Changing a nanobody against a PadR family transcriptional regulator

The target is a bacterial PadR family transcriptional regulator, or possibly one domain of it: MNRIRKSSKQTISVLKALLNDYPDWSYGYELSKQAELKSGTLYPILMRLSDRDYLDSKWEESPEAGRPPRHMYRLSTSGLRFAEEQIETSNAAKHAASFSTAGKQA

The starting binder is a nanobody: EVQLVESGGGLVQAGGSLRLSCAASGFLFRYSQMGWYRQAPGKQRVVVASIGADGSTSYPDSVKGRFTISRDNAKNTVYLQMNSLKPEDTAVYYCAKQRPGTNIAVHWGQGTQVTVSS

A model of the two together, with the target as the first chain:
Amino acid sequence: MNRIRKSSKQTISVLKALLNDYPDWSYGYELSKQAELKSGTLYPILMRLSDRDYLDSKWEESPEAGRPPRHMYRLSTSGLRFAEEQIETSNAAKHAASFSTAGKQA
Amino acid sequence: EVQLVESGGGLVQAGGSLRLSCAASGFLFRYSQMGWYRQAPGKQRVVVASIGADGSTSYPDSVKGRFTISRDNAKNTVYLQMNSLKPEDTAVYYCAKQRPGTNIAVHWGQGTQVTVSS
């Protein structure tokens, strides 16, 4: 019997940012801005997701001349399932406590 | 593969209304930021509406109050309702998936022609 563990609010914000960009790859700076997290909080979250095989990473393919390539991140197949489950769990809790107007016009 | 397919363009008299649709596939539409852009002959493509995954919207002053962007996550579709159309609204209209928090488009549709006659 599998039980989905509840992610922190900060982890949910990172998962939402990665889902927003999927299937495109995201830079850490973009994830930091979207999730409103400092790098000291963001990168440990990314490392934990990577350790669980929820995250793929690669180097930027064609960096601008004169600067090194940056890491890019994307949810793996299992990461996609995890992220959607976590967000559904979070939405269900919010719906039980208050009503949401999310729907056809969201 | 990300695909965006616009429809609903056509010829309309000034003062009239038109509703554009954009069917999306190949990405997680409900978590995305979407926008509508237009390009008049000889001009740059410019944003005319944006909608976030949370439903928040933004518009430039030139169309505010006349254009309304909306989304239907069940149908993976984004809409542009255009009211009180003017000849200067004549353009090719493009649906786009945007980089979150910006007006930068990362994927484009093919475009649909809107022509407003005086």

Residues are numbered sequentially along each chain, without an antibody numbering scheme. Every structure and outcome here comes from computation, and nothing has been measured.

The site on the target comprises K16, A17, L19, N20 and D21 in a helix, Y22, P23 and D24 in the following loop, and further helical residues E30, Q34, L80, E84, I87 and E88. It mixes acidic and amide groups with nonpolar patches.

In the nanobody's first binding loop, CDR1, L28 rests on target L19 and Y22, R30 pairs with target E88, Y31 lies against target L19, E84 and I87, and Q33 makes a backbone hydrogen bond to target N20. In CDR3, K97 and H107 engage target D24, R99 pairs with target E30, and P100 sits against target N20 and Q34. Framework V2 touches target P23. This nanobody is the first baseline, meaning the best design so far, from which each new design is made.

The first design, G52A/P100I, is strongly favored by the calculation. Position 52, in CDR2, has no lasting target contact as either residue. I100 keeps the proline's packing, reaches target K16 and adds a backbone hydrogen bond to target Q34. Unlike proline, isoleucine has a backbone NH to donate, which may help, although the changes are not tested apart. Elsewhere, binder Y31 gains a hydrogen bond to target E88, Q98 a backbone hydrogen bond to target N20, and R99 a salt bridge to target D21, while K97 loses its bridge to target D24. Both changes enter the baseline.

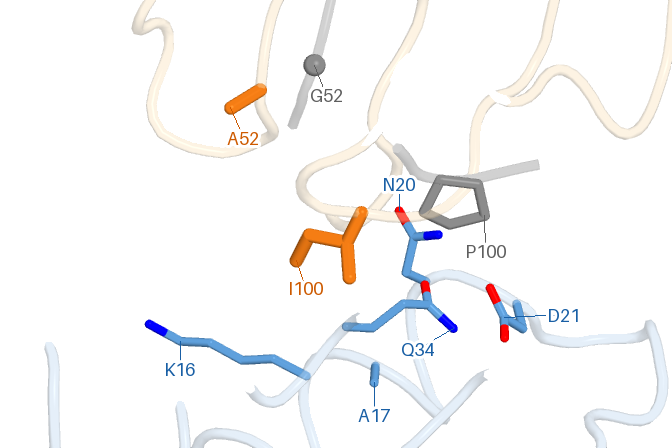
P100I and G52A, with old side chains in gray, new ones in orange, and target K16, A17, N20, D21 and Q34 in blue. Only one of the repeated predictions is pictured each time, with dashes for its possible hydrogen bonds; the text follows the consensus of the predictions, so the two can differ.

Next comes I100E, which the calculation strongly disfavors. Glutamate touches and hydrogen bonds to target N20 but lets go of target K16 and Q34. Binder Q33 and Q98 lose their backbone bonds to N20, and Y31 its bond to target E88. A carboxylate is costly to strip of water and probably suits this spot poorly. I100 stays.

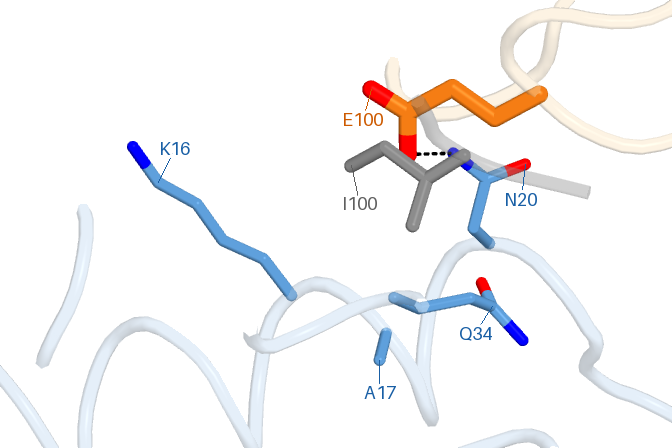
I100E with target K16, A17, N20 and Q34.

S32R/Q98R is heavily disfavored and is dropped. In the baseline, binder S32 grazes target N20 and Q98 bonds to it through the backbone. The new design cannot be placed reliably on the target, so its contacts are unknown. Two long, charged side chains may crowd the approach to N20, though either could be responsible.

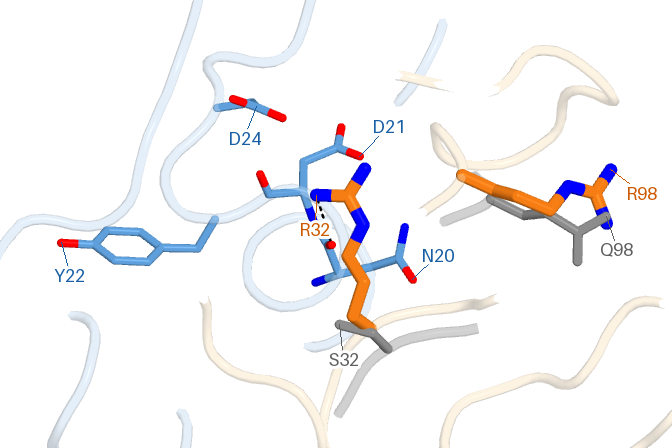
S32R and Q98R with target N20, D21, Y22 and D24.

With S56G, the calculation shows no real preference. Neither residue at this CDR2 position stays in contact with the target, so removing the side chain presumably costs the interface little. The baseline keeps serine.

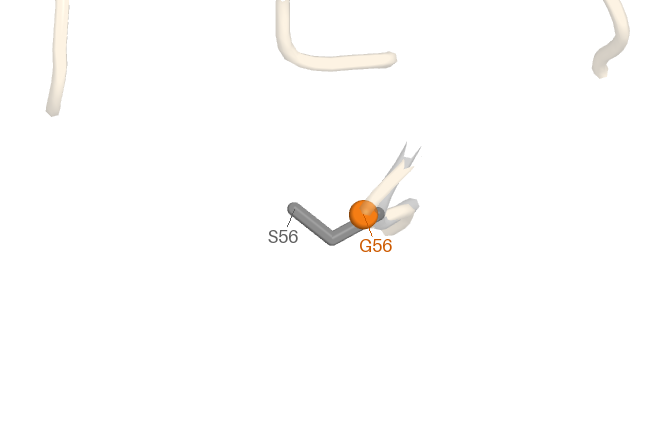
S56G, with no target residue near enough to draw.

I100P/V106T is strongly disfavored. Proline still lies against target N20 and Q34, but the K16 contact and the backbone bond to Q34 disappear. T106 loses valine's faint touch on target D24. Also gone are binder V2's contact with target P23, Y31's bond to target E88 and Q98's bond to target N20. This fits a preference for isoleucine over proline, but V106T may share the cost. Neither change is kept.

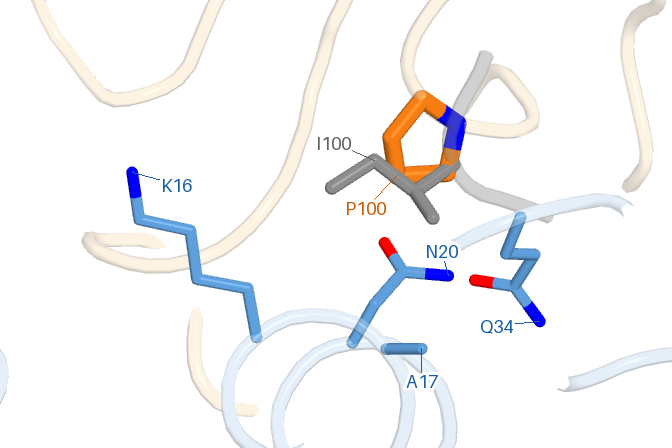
I100P with target K16, A17, N20 and Q34.

The single change Q98S is favored by the calculation and joins the baseline. Serine makes the same backbone hydrogen bond to target N20 as glutamine, so that bond does not need a long side chain. Binder Y31 loses its bond to target E88, and R99 its salt bridge to target D21. These contacts do not explain the gain.

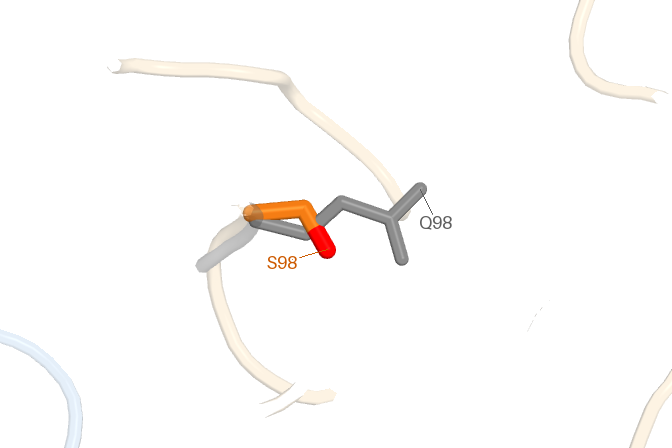
Q98S, with no target residue close enough to be shown.

S32T/V106H comes out about level with the baseline. T32 brushes target L19 and N20 as serine does. H106 turns a marginal contact with target D24 into a hydrogen bond, and binder Y31 regains its bond to target E88. Such bonds may do little more than replace bonds to water. The baseline is unchanged.

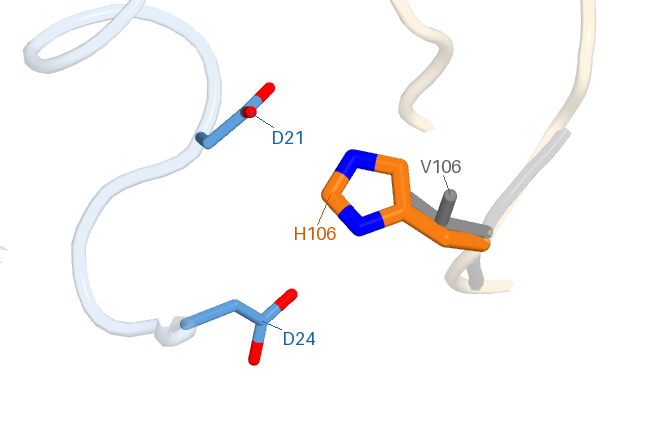
V106H with target D21 and D24.

For Y31F/I100E, the calculation is strongly unfavorable. F31 preserves the tyrosine's packing against target L19 and E84. E100 forms hydrogen bonds with target N20 and Q34 but no longer packs against Q34, and binder Q33 and S98 lose their backbone bonds to N20. New salt bridges from R30 to target E84 and R99 to target D21 do not make up the difference. Since I100E was costly alone, this discarded design says little about the tyrosine hydroxyl.

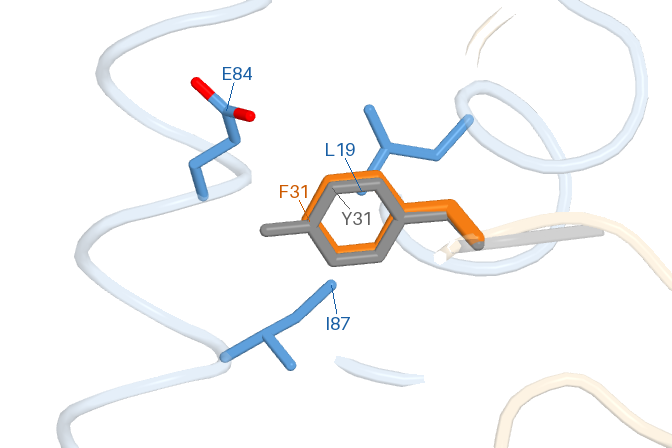
Y31F with target L19, E84 and I87.

Y31W/I100N is also disfavored by a wide margin and set aside. W31 keeps target L19 and E84, reaches target I87 and hydrogen bonds to E84. N100 retains isoleucine's contacts with target N20 and Q34. Binder R99 gains the bridge to target D21, while V2 leaves target P23. The contacts offer no clear cause; either the larger ring or the polar amide could be at fault.

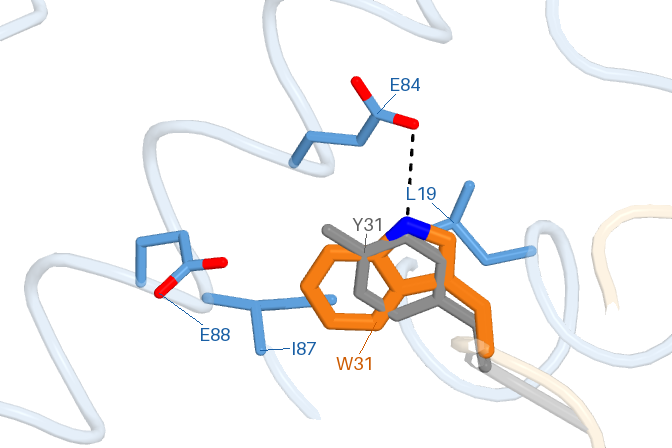
Y31W with target L19, E84, I87 and E88.

The next design, L28Y/S32Y, is strongly disfavored. Beforehand, binder L28 rests on target Y22, and S32 only skims target L19 and N20. Afterward, the calculation finds no dependable arrangement of the complex. There may be too little room for an added ring in this part of CDR1, and the baseline stands.

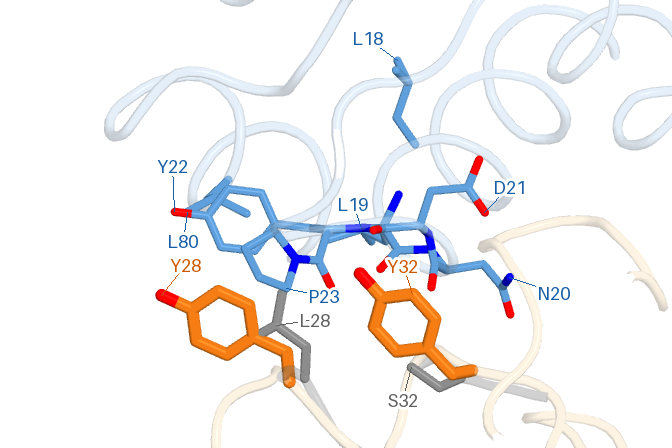
L28Y and S32Y laid onto the baseline's pose, with target residues including L19, N20, Y22 and L80.

Y31L, made alone, is heavily disfavored. Leucine still meets target L19 and E84, but binder Q33 and S98 lose their backbone bonds to target N20, and R99 trades packing on target E30 for N20. Binder R30 gains a bridge to target E84, and K97 a bond to the backbone of target Y22. A flat ring at 31 may position the neighboring loops in a way that branched leucine cannot. Y31 stays.

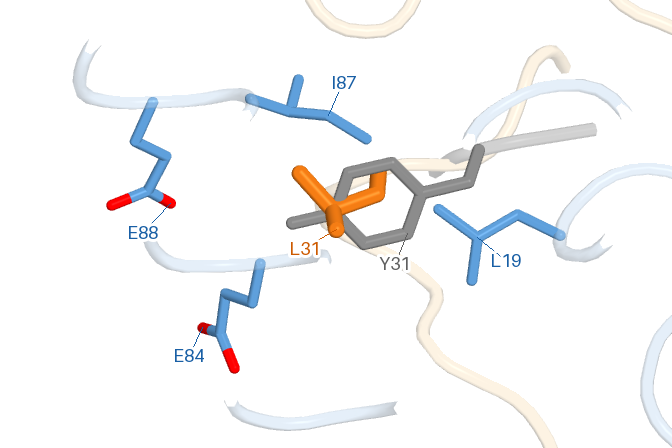
Y31L with target L19, E84, I87 and E88.

I100M is neither favored nor disfavored. Methionine keeps the packing on target N20 and Q34 and the backbone bond to Q34, and extends to target K16 and A17. Binder R99 again pairs with target D21. Another sizable nonpolar side chain seems to serve equally well, with no reward for extra reach, so isoleucine remains.

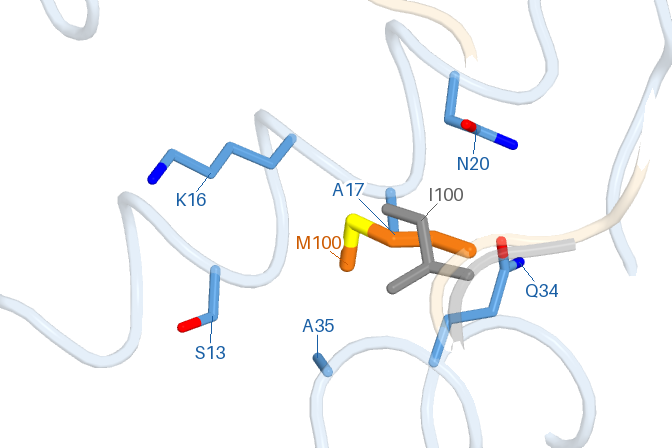
I100M with target S13, K16, A17, N20, Q34 and A35.

S98Q/I100M likewise leaves the outcome about the same and is not adopted. M100 again adds target K16 and A17, Q98 holds the backbone bond to target N20, and R99 bridges to target D21. Serine's earlier edge over glutamine is not evident beside methionine, so it may depend on context.

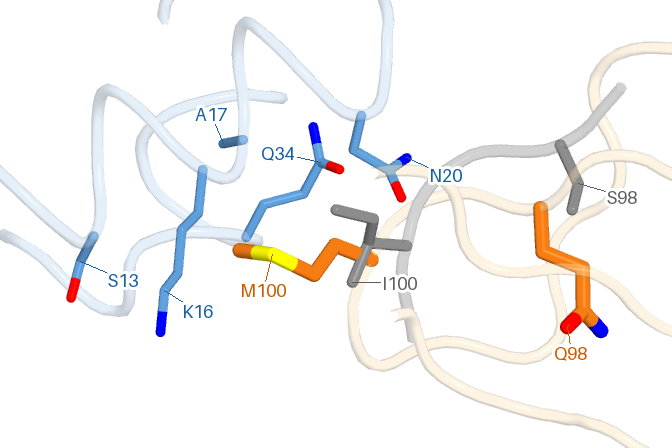
I100M and S98Q with target S13, K16, A17, N20 and Q34.

Given S98E/I100L, the calculation is again indifferent. L100 covers target K16, A17, N20 and Q34 and keeps the backbone bond to Q34. E98 keeps its own to target N20, and R99 gains the bridge to target D21. Glutamate is thus tolerated at 98 here, perhaps because this position works through its backbone. The baseline holds.

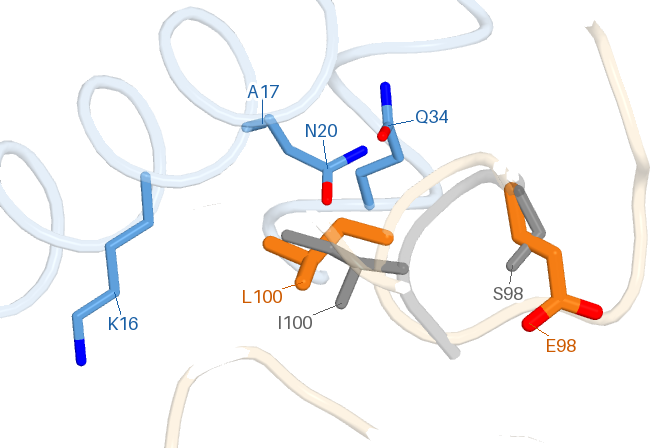
I100L and S98E with target K16, A17, N20 and Q34.

L28P/I100L roughly ties with the baseline. P28 keeps target Y22 and adds target L19, while L100 again reaches target K16 and A17. Binder Y31 packs against and hydrogen bonds to target E88, and K97 bonds to the backbone of target Y22. Both nonpolar replacements appear acceptable, but neither is carried forward.

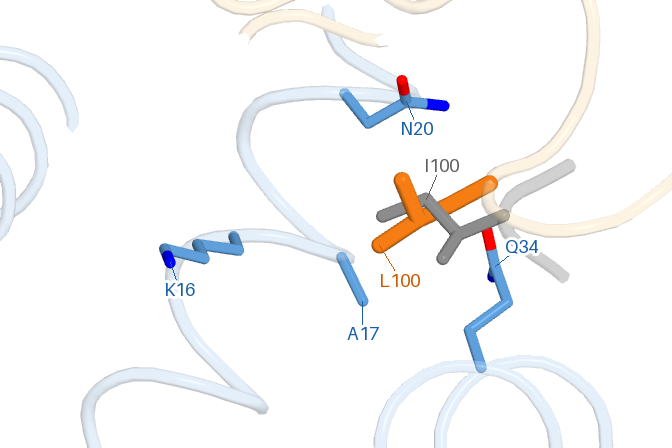
I100L with target K16, A17, N20 and Q34.

Q33L/S98Y is strongly disfavored by the calculation. L33 retains the backbone bond to target N20, whereas Y98 loses its own and only brushes target N20 and D21. The nanobody shifts on the target: R99 leaves target Q34 and bonds to the backbone of target W25, and T102 meets target E30. I100 loses its backbone bond to Q34, and H107 its packing on target D24. The bulky tyrosine may displace CDR3, though Q33L could contribute. Both are dropped.

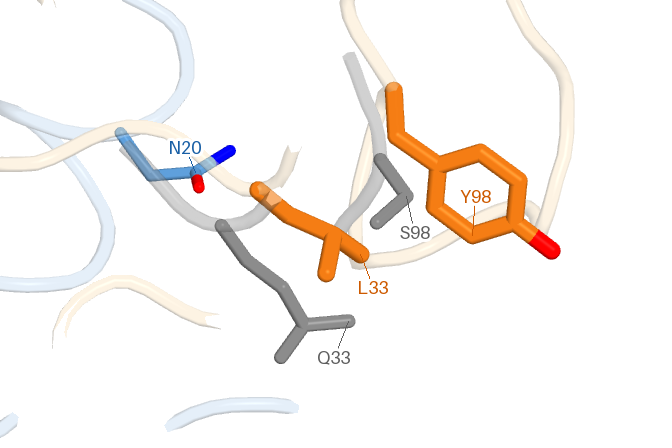
S98Y and Q33L with target N20.

On its own, I100N is heavily disfavored and is not kept. Asparagine has the same contacts with target N20 and Q34, including the backbone bond, and binder R99 gains the bridge to target D21. The contacts do not account for the result, but chemistry suggests a reason. Asparagine is close to isoleucine in size yet polar, so shielding it from water probably costs more. This change could also account for the outcome of Y31W/I100N.

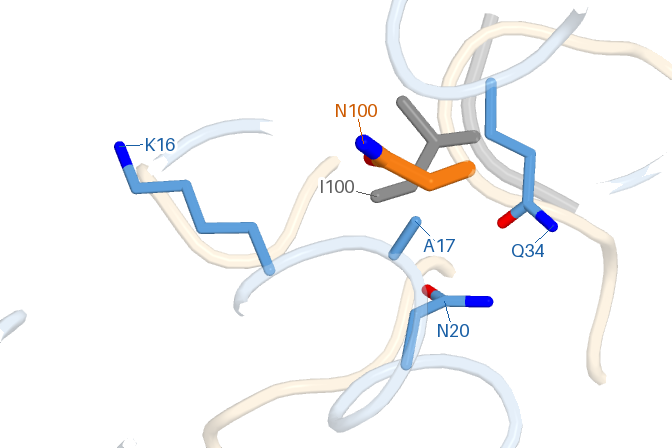
I100N with target K16, A17, N20 and Q34.

Y31R/S32D is strongly disfavored. It replaces the ring lying on target L19 and E84, and the serine beside target L19 and N20, with charged groups. No trustworthy placement emerges. Arginine might in principle pair with E84, but charges next to nonpolar L19 are plausibly a poor match. The baseline stays.

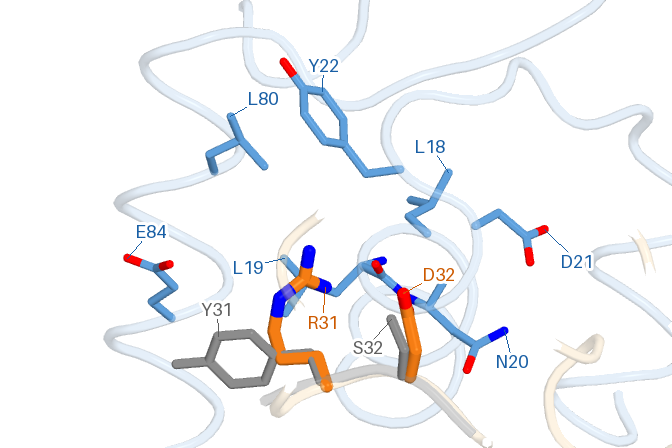
Y31R and S32D laid onto the baseline's pose, with target residues including L19, N20, L80 and E84.

S98I/V106T is disfavored, though less severely, and is not adopted. I98 preserves the backbone bond to target N20, while T106 loses the light contact with target D24. Binder H107 stops packing on D24, and V2 on target P23. The V2 contact also vanished in the other design containing V106T, which hints at a role for threonine without isolating it.

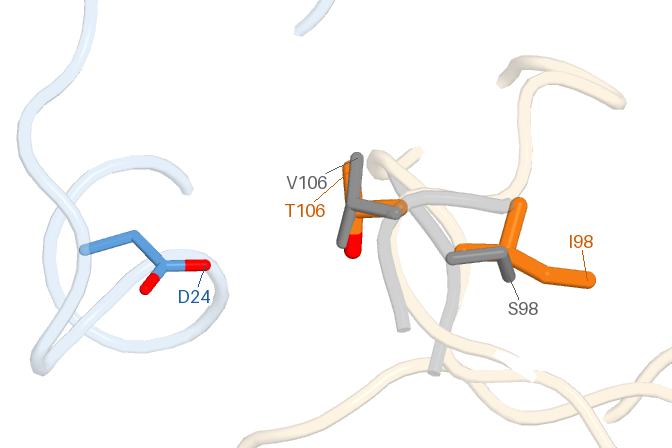
S98I and V106T with target D24.

The best design overall carries G52A/Q98S/P100I. It is strongly favored over the start, and its interface is predicted with confidence. Its sequence is: EVQLVESGGGLVQAGGSLRLSCAASGFLFRYSQMGWYRQAPGKQRVVVASIAADGSTSYPDSVKGRFTISRDNAKNTVYLQMNSLKPEDTAVYYCAKSRIGTNIAVHWGQGTQVTVSS

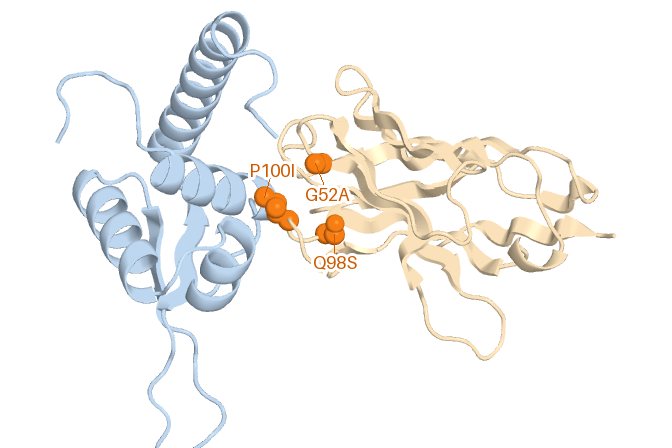
The whole final complex, with the target in pale blue, the binder in pale orange and the side chains changed by G52A/Q98S/P100I as orange spheres.

The predictions favor a binder that holds target N20 through backbone hydrogen bonds from positions 33 and 98, and sets a sizable nonpolar side chain at 100 against target N20 and Q34. Isoleucine, methionine and leucine all serve there. Glutamate and asparagine are best avoided, as probably is proline. Serine is a good choice at 98, with glutamine and glutamate tolerated in the combinations tried, whereas designs with arginine, tyrosine or isoleucine there are disfavored, each alongside another change.

In CDR1, the predictions favor tyrosine over leucine at 31, against target L19 and E84, and leave other rings unresolved. They accept leucine or proline at 28, against target Y22, and suggest keeping 32 small and uncharged. Around this core, the best design pairs R30 with target E88, R99 with target E30, K97 with the backbone of target N20, H107 with target D24 and V2 with target P23, though none of these binder residues is tested by a change. Extra polar contacts, such as a salt bridge to target D21, bring no consistent gain in predicted binding and do not compensate for a polar side chain at 100.